Engineer: The target is a Pvc16 N-terminal domain-containing protein, possibly just one domain of it, with this sequence: MAGHRALAAAGRSIVELLNRRFAELLPDPLPRPTAVLAGSADFDKVNSSPVSVIRYPAVSVYCYRVCVDAPTRPGWSSVSSVDGVSRTPLRMHLLLAAWDNFVESELEWLGLTVQVLERDGVLTGPLLDPSGGWQPGEAVQVVLDELPLDSMSEAFEALTTKYRLSLPYVARVIRIDGGPRPVGESVAQVEVDR

The starting design is a minibinder of 89 residues: SSISKRLLEKLIEALEEALEEVERSDDPDAVLDELYKEVDEYFEELRESEDPDMKILMLFGMALAVIYGADGLDPARALRIAIRYAKSV

The two are predicted to dock like this:
């Protein structure tokens, strides 16, 4: 089962995916953003020194909430395999923001991020940072957050007092090669010796 | 502001019309290109208004980024998400 380090490892894995795909889509010498994993303090010092975590052009990945996967119905109080796809009920709410000198560039960087995550937003095996302690067949799925915007408004207010072009994502641990695990399958194992 | 609310209503209408159009179009990417131009005009008008509502301004930016990123992917899903965002205000 993915452990407490899995959240940070998922964050790093998403950043690595984005940066790999940005380099592939916008090879040198084309300008491209750098994806970075950011904490709330990093938003106070954007592009303000050589040691700023967020330096133009950038896409920041920020986790503002970790919660139980709301679509998980049976066994939500424990690790479960809802739909046969996910084993871990935890999910990360991410705010992806673009940083550049012009709004048009920021729109380009976020649009590019949408394209990457729509095509490649299921991170498996070699794409996962191994410090996450992933079980075989576990993956991280990253999709646009379809939940009501109320929770996002709170995240935006916590991050900045000014407009910031951002997109909400959800990263959740799923199991790709796991089948459904109906409640009755553990009972079937008991009758093997008959 | 009232201009912010008016532009939000225009955004929702444009997104919903585009959603219907992409579901029946032979060229959904062209529908998205025209939608992007229309929504970008509203976004520019909002940014230049005297007192833009900041949540509505953020929703426009999110919609534009989603429309931009949907090119060549799943445009109907992208539009449904943008509509959900716009209606949550």
């Amino acid at each position: 089962m993915a452990g407490h380090r899995a959240l940070a490892a998922a964050g790093r894995s998403i950043v690595e995916l984005l940066n790999r795909r940005f380099a592939e889509l916008l090879p040198d010498p084309l300008p491209r953003p750098t994806a970075v994993l950011a904490g709330s303090a990093d938003f106070d010092k954007v592009n303000s020194s050589p040691v700023s975590v967020i330096r133009y052009p950038a896409v920041s990945v920020y986790c503002y909430r970790v919660c139980v996967d709301a679509p998980t119905r049976p066994g939500w109080s424990s690790v479960s395999s809802v739909d046969g796809v996910s084993r871990t009920p935890l999910r990360m709410h991410l705010l992806l923001a673009a940083w550049d000198n012009f709004v048009e560039s920021e729109l380009e960087w976020l649009g590019l991020t949408v394209q990457v995550l729509e095509r490649d937003g299921v991170l498996t095996g070699p794409l996962l940072d191994p410090s996450g302690g992933w079980q075989p067949g576990e993956a991280v799925q990253v999709v646009l957050d379809e939940l009501p915007l109320d929770s996002m408004s709170e995240a935006f207010e916590a991050l900045t007092t000014k407009y910031r072009l951002s997109l909400p994502y959800v990263a959740r641990v799923i199991r790709i090669d796991g089948g459904p695990r109906p409640v009755g399958e553990s009972v079937a194992q008991v009758e093997v010796d008959r | 502001s009232s201009i912010s609310k008016r532009l939000l209503e225009k955004l929702i209408e444009a997104l919903e019309e585009a959603l219907e159009e992409v579901e029946r179009s032979d060229d959904p990417d062209a529908v998205l290109d025209e939608l992007y131009k229309e929504v970008d005009e509203y976004f520019e008008e909002l940014r230049e208004s005297e007192d833009p509502d900041m949540k509505i301004l953020m929703l426009f930016g999110m919609a534009l980024a989603v429309i931009y990123g949907a090119d060549g992917l799943d445009p109907a899903r992208a539009l449904r998400i943008a509509i959900r965002y716009a209606k949550s205000v």

How does it sit on the target?

Analyst: Mainly through its third and fourth helices. On the third, binder Met58, Leu59, Met62, Leu64 and Ala65 cover a hydrophobic surface made of target Leu107, Leu110, Leu149, Met152, Phe156 and Leu167. On the fourth, binder Ile81 and Tyr85 meet target Leu144 and Pro168 respectively, while binder Arg77 and Arg84 form salt bridges with target glutamates. All structures and outcomes here are computed predictions, with no binding measurements behind them. Each design is compared with the template, meaning the best design so far.

Engineer: What happens on changing binder leucine 73 to glutamate?

Analyst: Predicted affinity falls sharply. Leu73 sits in a binder loop and rests against target Glu118, whereas the glutamate design has no reliable placement on the target. A likely reason is that the replacement removes a nonpolar contact and brings one negative charge up to another. Leu73 stays.

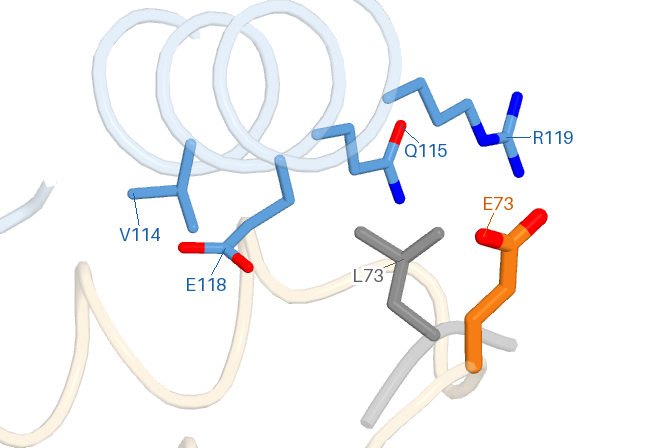
Leucine 73 to glutamate, overlaid on the template's pose, with the old side chain gray, the new one orange, and target Val114, Gln115, Glu118 and Arg119 blue. Throughout, dashed lines are the polar contacts of just the one model drawn; only those that persist from model to model count as bonds in the text.

Engineer: And binder aspartate 53 to serine?

Analyst: That is predicted to be harmless, leaving things about the same. Neither aspartate nor serine makes a lasting contact with the target from this loop position, so the interface probably has little to gain or lose there. The template keeps Asp53.

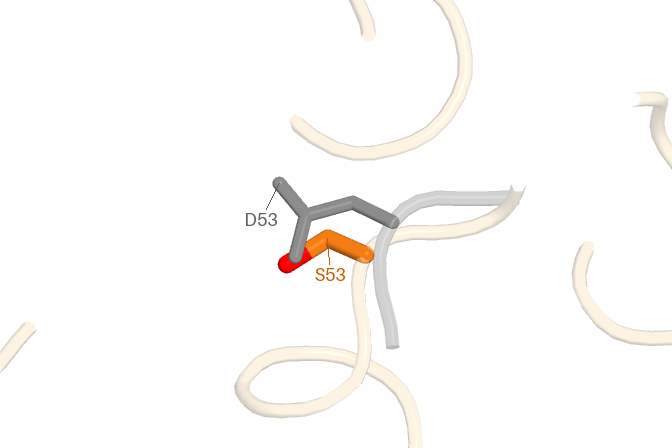
Aspartate 53 to serine, with no target residue near enough to be drawn.

Engineer: What about binder methionine 62 to tyrosine?

Analyst: Predicted affinity falls. From the third helix, Met62 nestles among target Met152, Phe156 and Leu167. With tyrosine, the binder's position becomes uncertain. Methionine can bend to follow an uneven hydrophobic surface, and a rigid ring tipped with a hydroxyl may fit it less well.

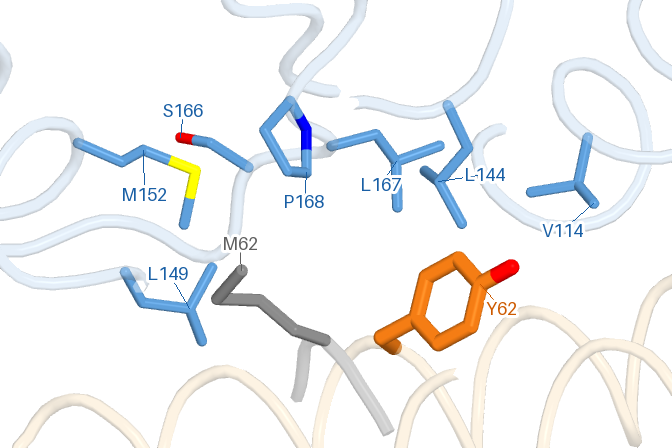
Methionine 62 to tyrosine, with target residues including Leu149, Met152, Leu167 and Pro168.

Engineer: How does binder phenylalanine 43 to aspartate fare?

Analyst: It is predicted to be harmful. Phe43, on the second helix, leans against target Val103, and the aspartate design settles into no dependable arrangement. A short, charged side chain presumably cannot cover a valine as the ring does, and it is costly to shield from water.

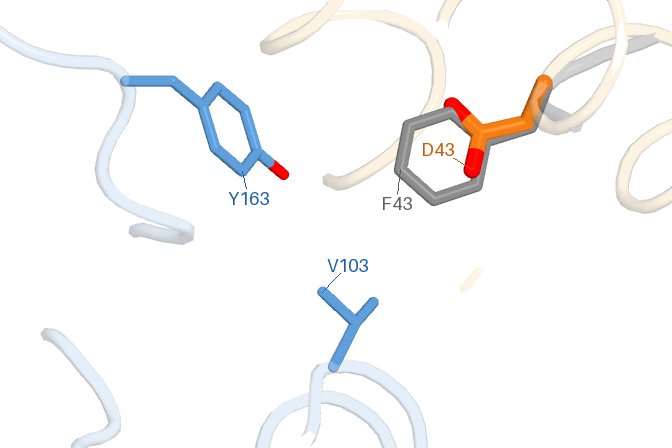
Phenylalanine 43 to aspartate, overlaid on the template's pose beside target Val103 and Tyr163.

Engineer: What does binder isoleucine 81 to asparagine do?

Analyst: Predicted affinity falls steeply. Ile81, on the fourth helix, lies against target Leu144 and Glu146. The asparagine design cannot be placed with confidence. As the two side chains are not far apart in size, the loss of hydrophobic surface next to the target's leucine is a plausible cause. The starting design remains the template.

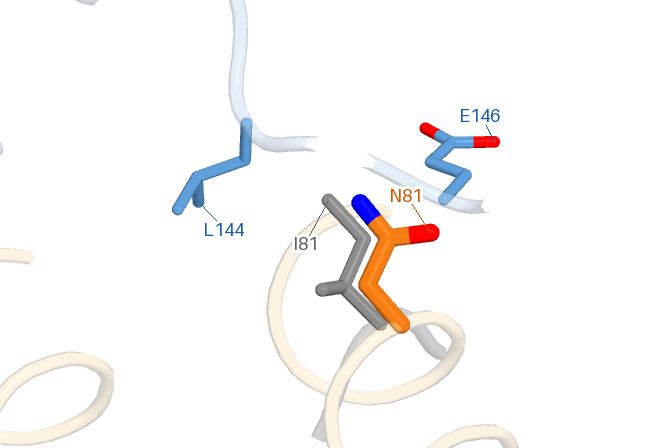
Isoleucine 81 to asparagine, overlaid on the template's pose beside target Leu144 and Glu146.

Engineer: And binder tyrosine 85 to tryptophan?

Analyst: Predicted affinity rises sharply. Tyr85, also on the fourth helix, touches target Pro168 and forms a hydrogen bond to the backbone of target Asp145. Tryptophan keeps both interactions and reaches target Leu144 and Leu167 as well, while binder Ser88 gains a contact with target Pro148. The larger ring system seems to fill this hydrophobic site more completely while still offering a hydrogen bond donor. The Trp85 design becomes the template.

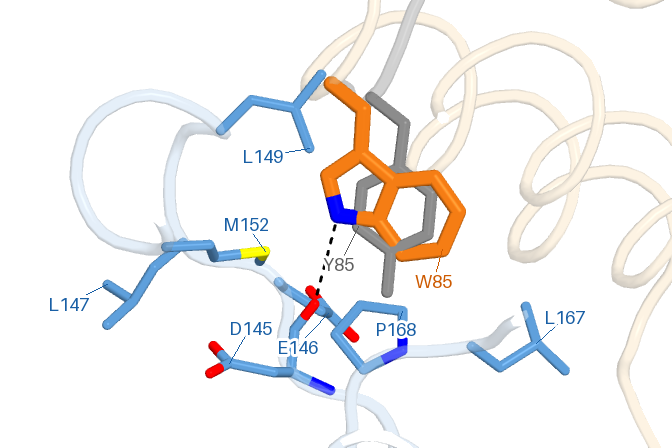
Tyrosine 85 to tryptophan, with target residues including Asp145, Leu167 and Pro168.

Engineer: From that template, what about binder tryptophan 85 to asparagine?

Analyst: This replacement is predicted to be very harmful. Tryptophan's hold on target Leu144, Leu167 and Pro168 gives way to a complex with no well-defined arrangement. Asparagine can donate a hydrogen bond too, but it is probably too short and polar to stand in for the ring.

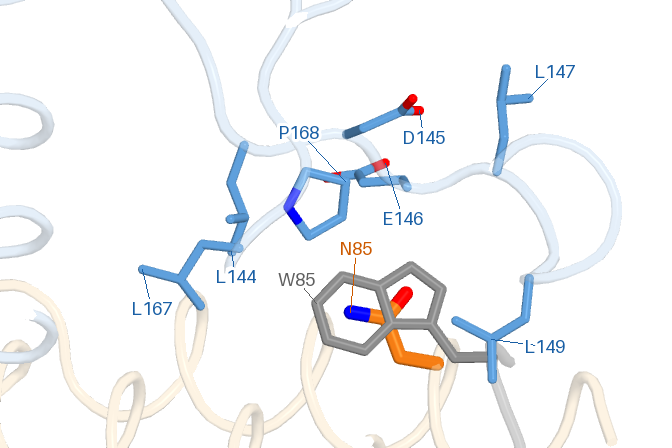
Tryptophan 85 to asparagine, with target residues including Leu144, Asp145, Leu167 and Pro168.

Engineer: How about binder methionine 62 to glutamate?

Analyst: Predicted affinity falls a long way. In the current template, Met62 touches target Leu149, Leu167 and Pro168. The glutamate design yields no trustworthy binding position. Glutamate has roughly methionine's reach, so the likely trouble is burying a charge among nonpolar neighbours.

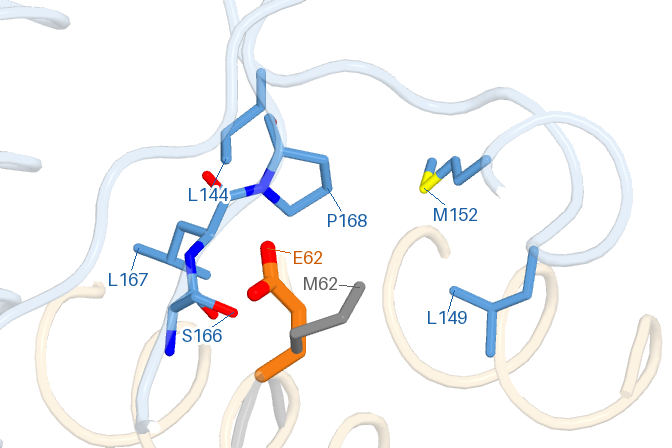
Methionine 62 to glutamate, overlaid on the template's pose near target Leu149, Met152, Leu167 and Pro168.

Engineer: What comes of binder alanine 65 to tryptophan?

Analyst: It is predicted to be strongly harmful. Ala65 points from the third helix at target Leu110 and Leu167, and with tryptophan there it is unclear how the binder docks. Where a methyl group already reaches the target, a bulky ring probably holds the two surfaces apart, however hydrophobic it is.

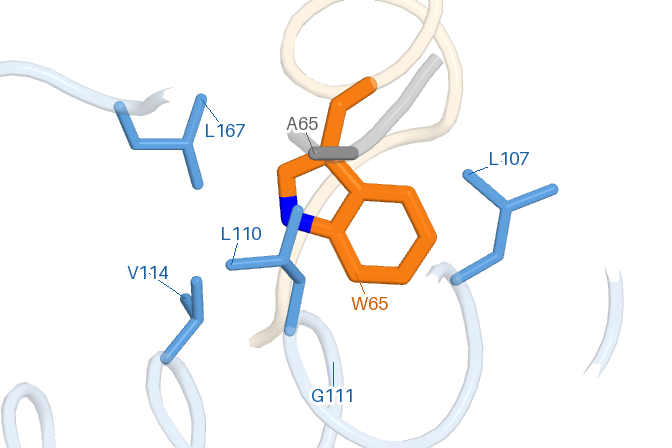
Alanine 65 to tryptophan, with target Leu107, Leu110, Gly111, Val114 and Leu167.

Engineer: And binder tryptophan 85 to isoleucine?

Analyst: Predicted affinity falls heavily, and no dependable complex emerges. Isoleucine's side chain cannot make tryptophan's hydrogen bond to the backbone of target Asp145, and it has less surface to spread over target Leu144, Leu167 and Pro168. This suggests that being hydrophobic is not enough at this position.

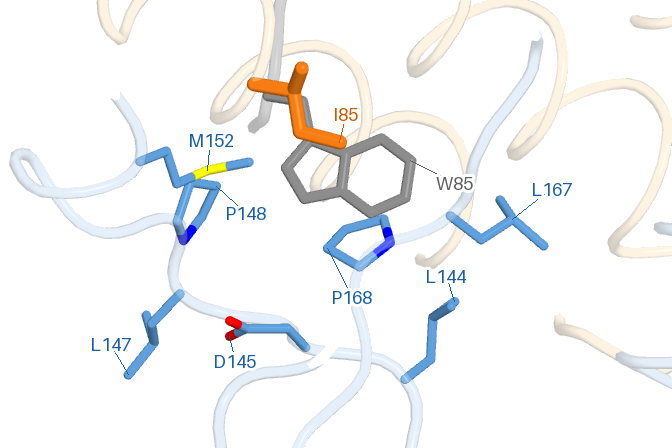
Tryptophan 85 to isoleucine, with target residues including Leu144, Asp145, Leu167 and Pro168.

Engineer: What about binder tryptophan 85 to arginine?

Analyst: That too is predicted to be very harmful, leaving the binder's placement unresolved. Arginine has length and hydrogen bond donors, but it would carry a charge to where tryptophan meets the target's leucines and proline. Taken together, the designs at this position suggest a preference for a broad aromatic ring that also donates a hydrogen bond. Trp85 stays.

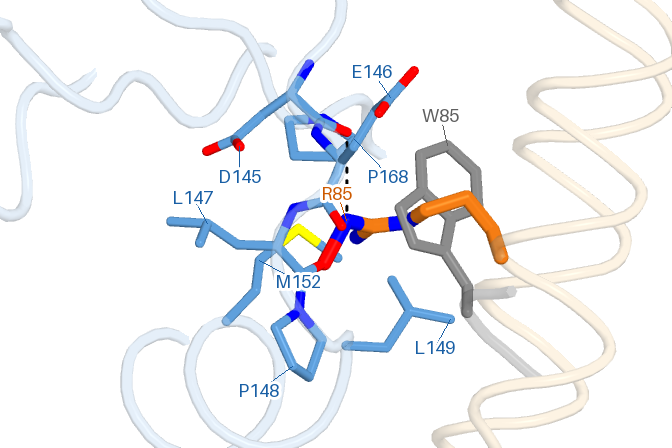
Tryptophan 85 to arginine, with target residues including Asp145, Glu146, Leu149 and Pro168.

Engineer: How does binder lysine 55 to phenylalanine turn out?

Analyst: Predicted affinity falls sharply. In the template, Lys55 on the third helix forms a salt bridge with Asp150 of the target. Phenylalanine has no charge to pair with that aspartate, which may explain why this design finds no convincing seat on the target.

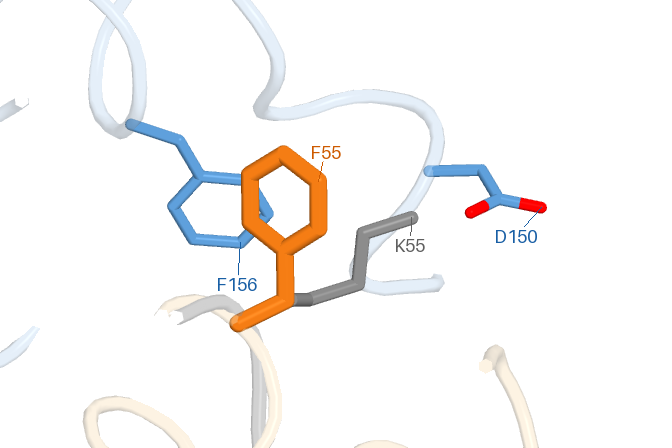
Lysine 55 to phenylalanine, overlaid on the template's pose beside target Asp150 and Phe156.

Engineer: And binder glycine 61 to tryptophan?

Analyst: The replacement is predicted to be highly harmful. Gly61, in the third helix, only grazes target Leu165, whereas tryptophan presses against target Arg164 and Leu165. The added contact does not explain the loss. One possibility is that making room for the ring disturbs the fit of the surrounding helix.

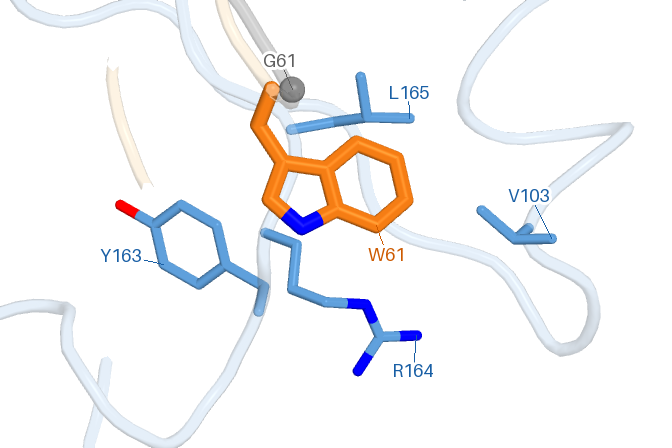
Glycine 61 to tryptophan, with target Val103, Tyr163, Arg164 and Leu165.

Engineer: What does binder lysine 55 to tyrosine do?

Analyst: Predicted affinity falls by a large margin. The lysine that pairs with target Asp150 is gone again, and the resulting complex is too uncertain to read contacts from. Tyrosine's hydroxyl could in principle bond to an aspartate, but it appears to be no substitute for a flexible, positively charged side chain.

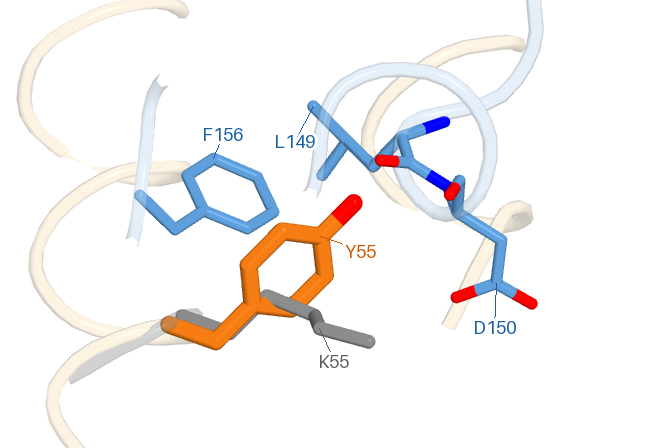
Lysine 55 to tyrosine, overlaid on the template's pose beside target Leu149, Asp150 and Phe156.

Engineer: What about binder methionine 62 to isoleucine?

Analyst: It is predicted to be severely harmful. Methionine's fit against target Leu149, Leu167 and Pro168 is replaced by no clear binding mode, even though isoleucine is also nonpolar. Isoleucine is shorter and branches close to the backbone. With the tyrosine and glutamate designs, this hints that the site needs a side chain that is at once long, flexible and hydrophobic.

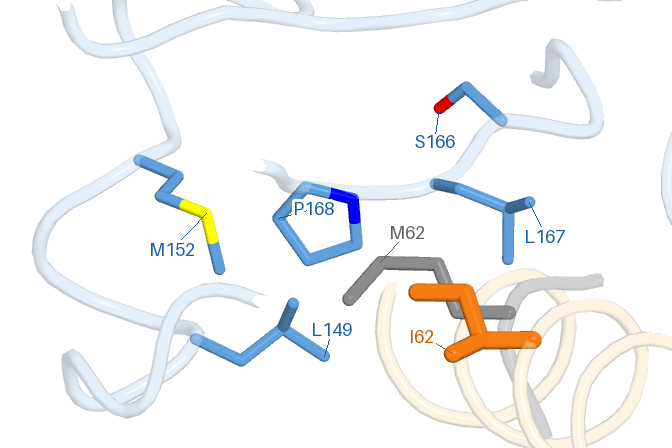
Methionine 62 to isoleucine, with target Leu149, Met152, Ser166, Leu167 and Pro168.

Engineer: How about binder glycine 61 to phenylalanine?

Analyst: Predicted affinity falls, though less than with tryptophan. The ring lies against target Val103 and Leu165, where glycine merely brushes the latter. Again the contacts alone do not account for the outcome, but a greater penalty for the larger ring is consistent with limited space. Gly61 stays.

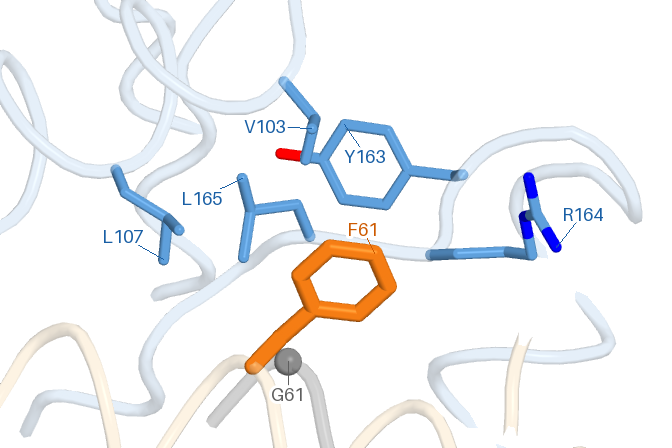
Glycine 61 to phenylalanine, with target Val103, Leu107, Tyr163, Arg164 and Leu165.

Engineer: And binder aspartate 40 to methionine?

Analyst: This is predicted to be helpful. Asp40, on the second helix, has no persistent contact with the target, while methionine reaches target Leu107. Elsewhere, binder Met58 gains contacts with target Leu149 and Met152, and binder Lys55 now lies against target Asp150. Binder Ile81, Trp85 and Ser88 lose touch with target Glu146, Leu167 and Pro148, respectively. The net benefit plausibly comes from trading an unengaged charge for a side chain that extends the hydrophobic interface. Met40 joins Trp85 in the template.

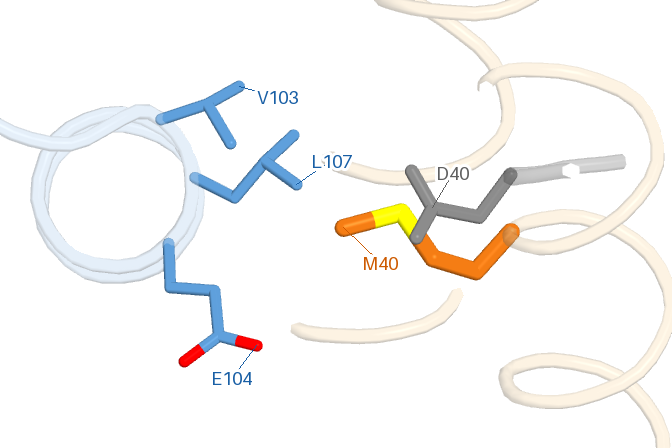
Aspartate 40 to methionine, with target Val103, Glu104 and Leu107.

Engineer: What happens with binder tyrosine 68 to leucine?

Analyst: Predicted affinity rises. Tyr68, on the third helix, rests against target Glu108, whereas leucine meets target Leu107 instead. A leucine is probably a better partner for a nonpolar side chain than a glutamate is, and binder Met40 and Leu64 gather around the same target residue. Leu68 is carried forward.

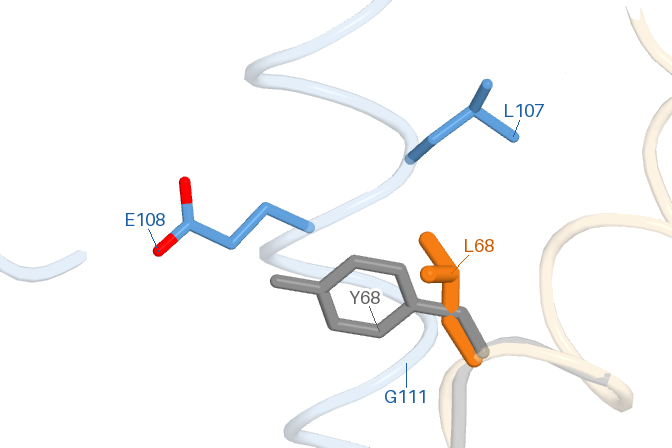
Tyrosine 68 to leucine, with target Leu107, Glu108 and Gly111.

Engineer: Which design comes out best overall?

Analyst: The one combining aspartate 40 to methionine, tyrosine 68 to leucine and tyrosine 85 to tryptophan. Its predicted affinity is far above that of the starting design, and its interface is modelled with confidence. Its sequence is: SSISKRLLEKLIEALEEALEEVERSDDPDAVLDELYKEVMEYFEELRESEDPDMKILMLFGMALAVILGADGLDPARALRIAIRWAKSV

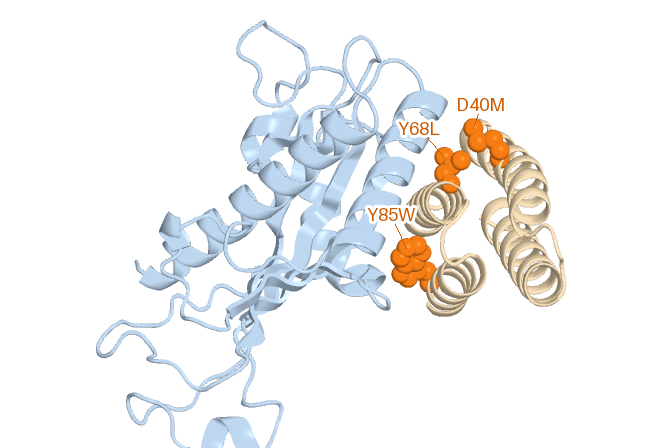
The whole final complex, with the target pale blue, the binder pale orange, and side chains that differ from the start as orange spheres.

Engineer: So what does this target want from a binder?

Analyst: The predictions favor a closely fitted hydrophobic face. At binder position 85 they favor tryptophan, which covers target Leu144 and Pro168 while bonding to the backbone of target Asp145. At binder position 62 they favor flexible methionine against target Leu149, Leu167 and Pro168. Target Leu107 is well served by nonpolar side chains such as binder Met40 and Leu68. Charge suits places where it has a partner: binder Lys55 pairs with target Asp150, and binder Arg77 and Arg84 with target Glu118 and Glu146, although no design tests those arginines.

The predictions disfavor trading binder Phe43, Met62, Leu73 or Ile81 for the polar or acidic residues tried, replacing binder Lys55 with an aromatic residue, or giving up the ring at position 85. They also argue against bulky rings at binder positions 61 and 65, where glycine and alanine appear to let the helix lie close to the target.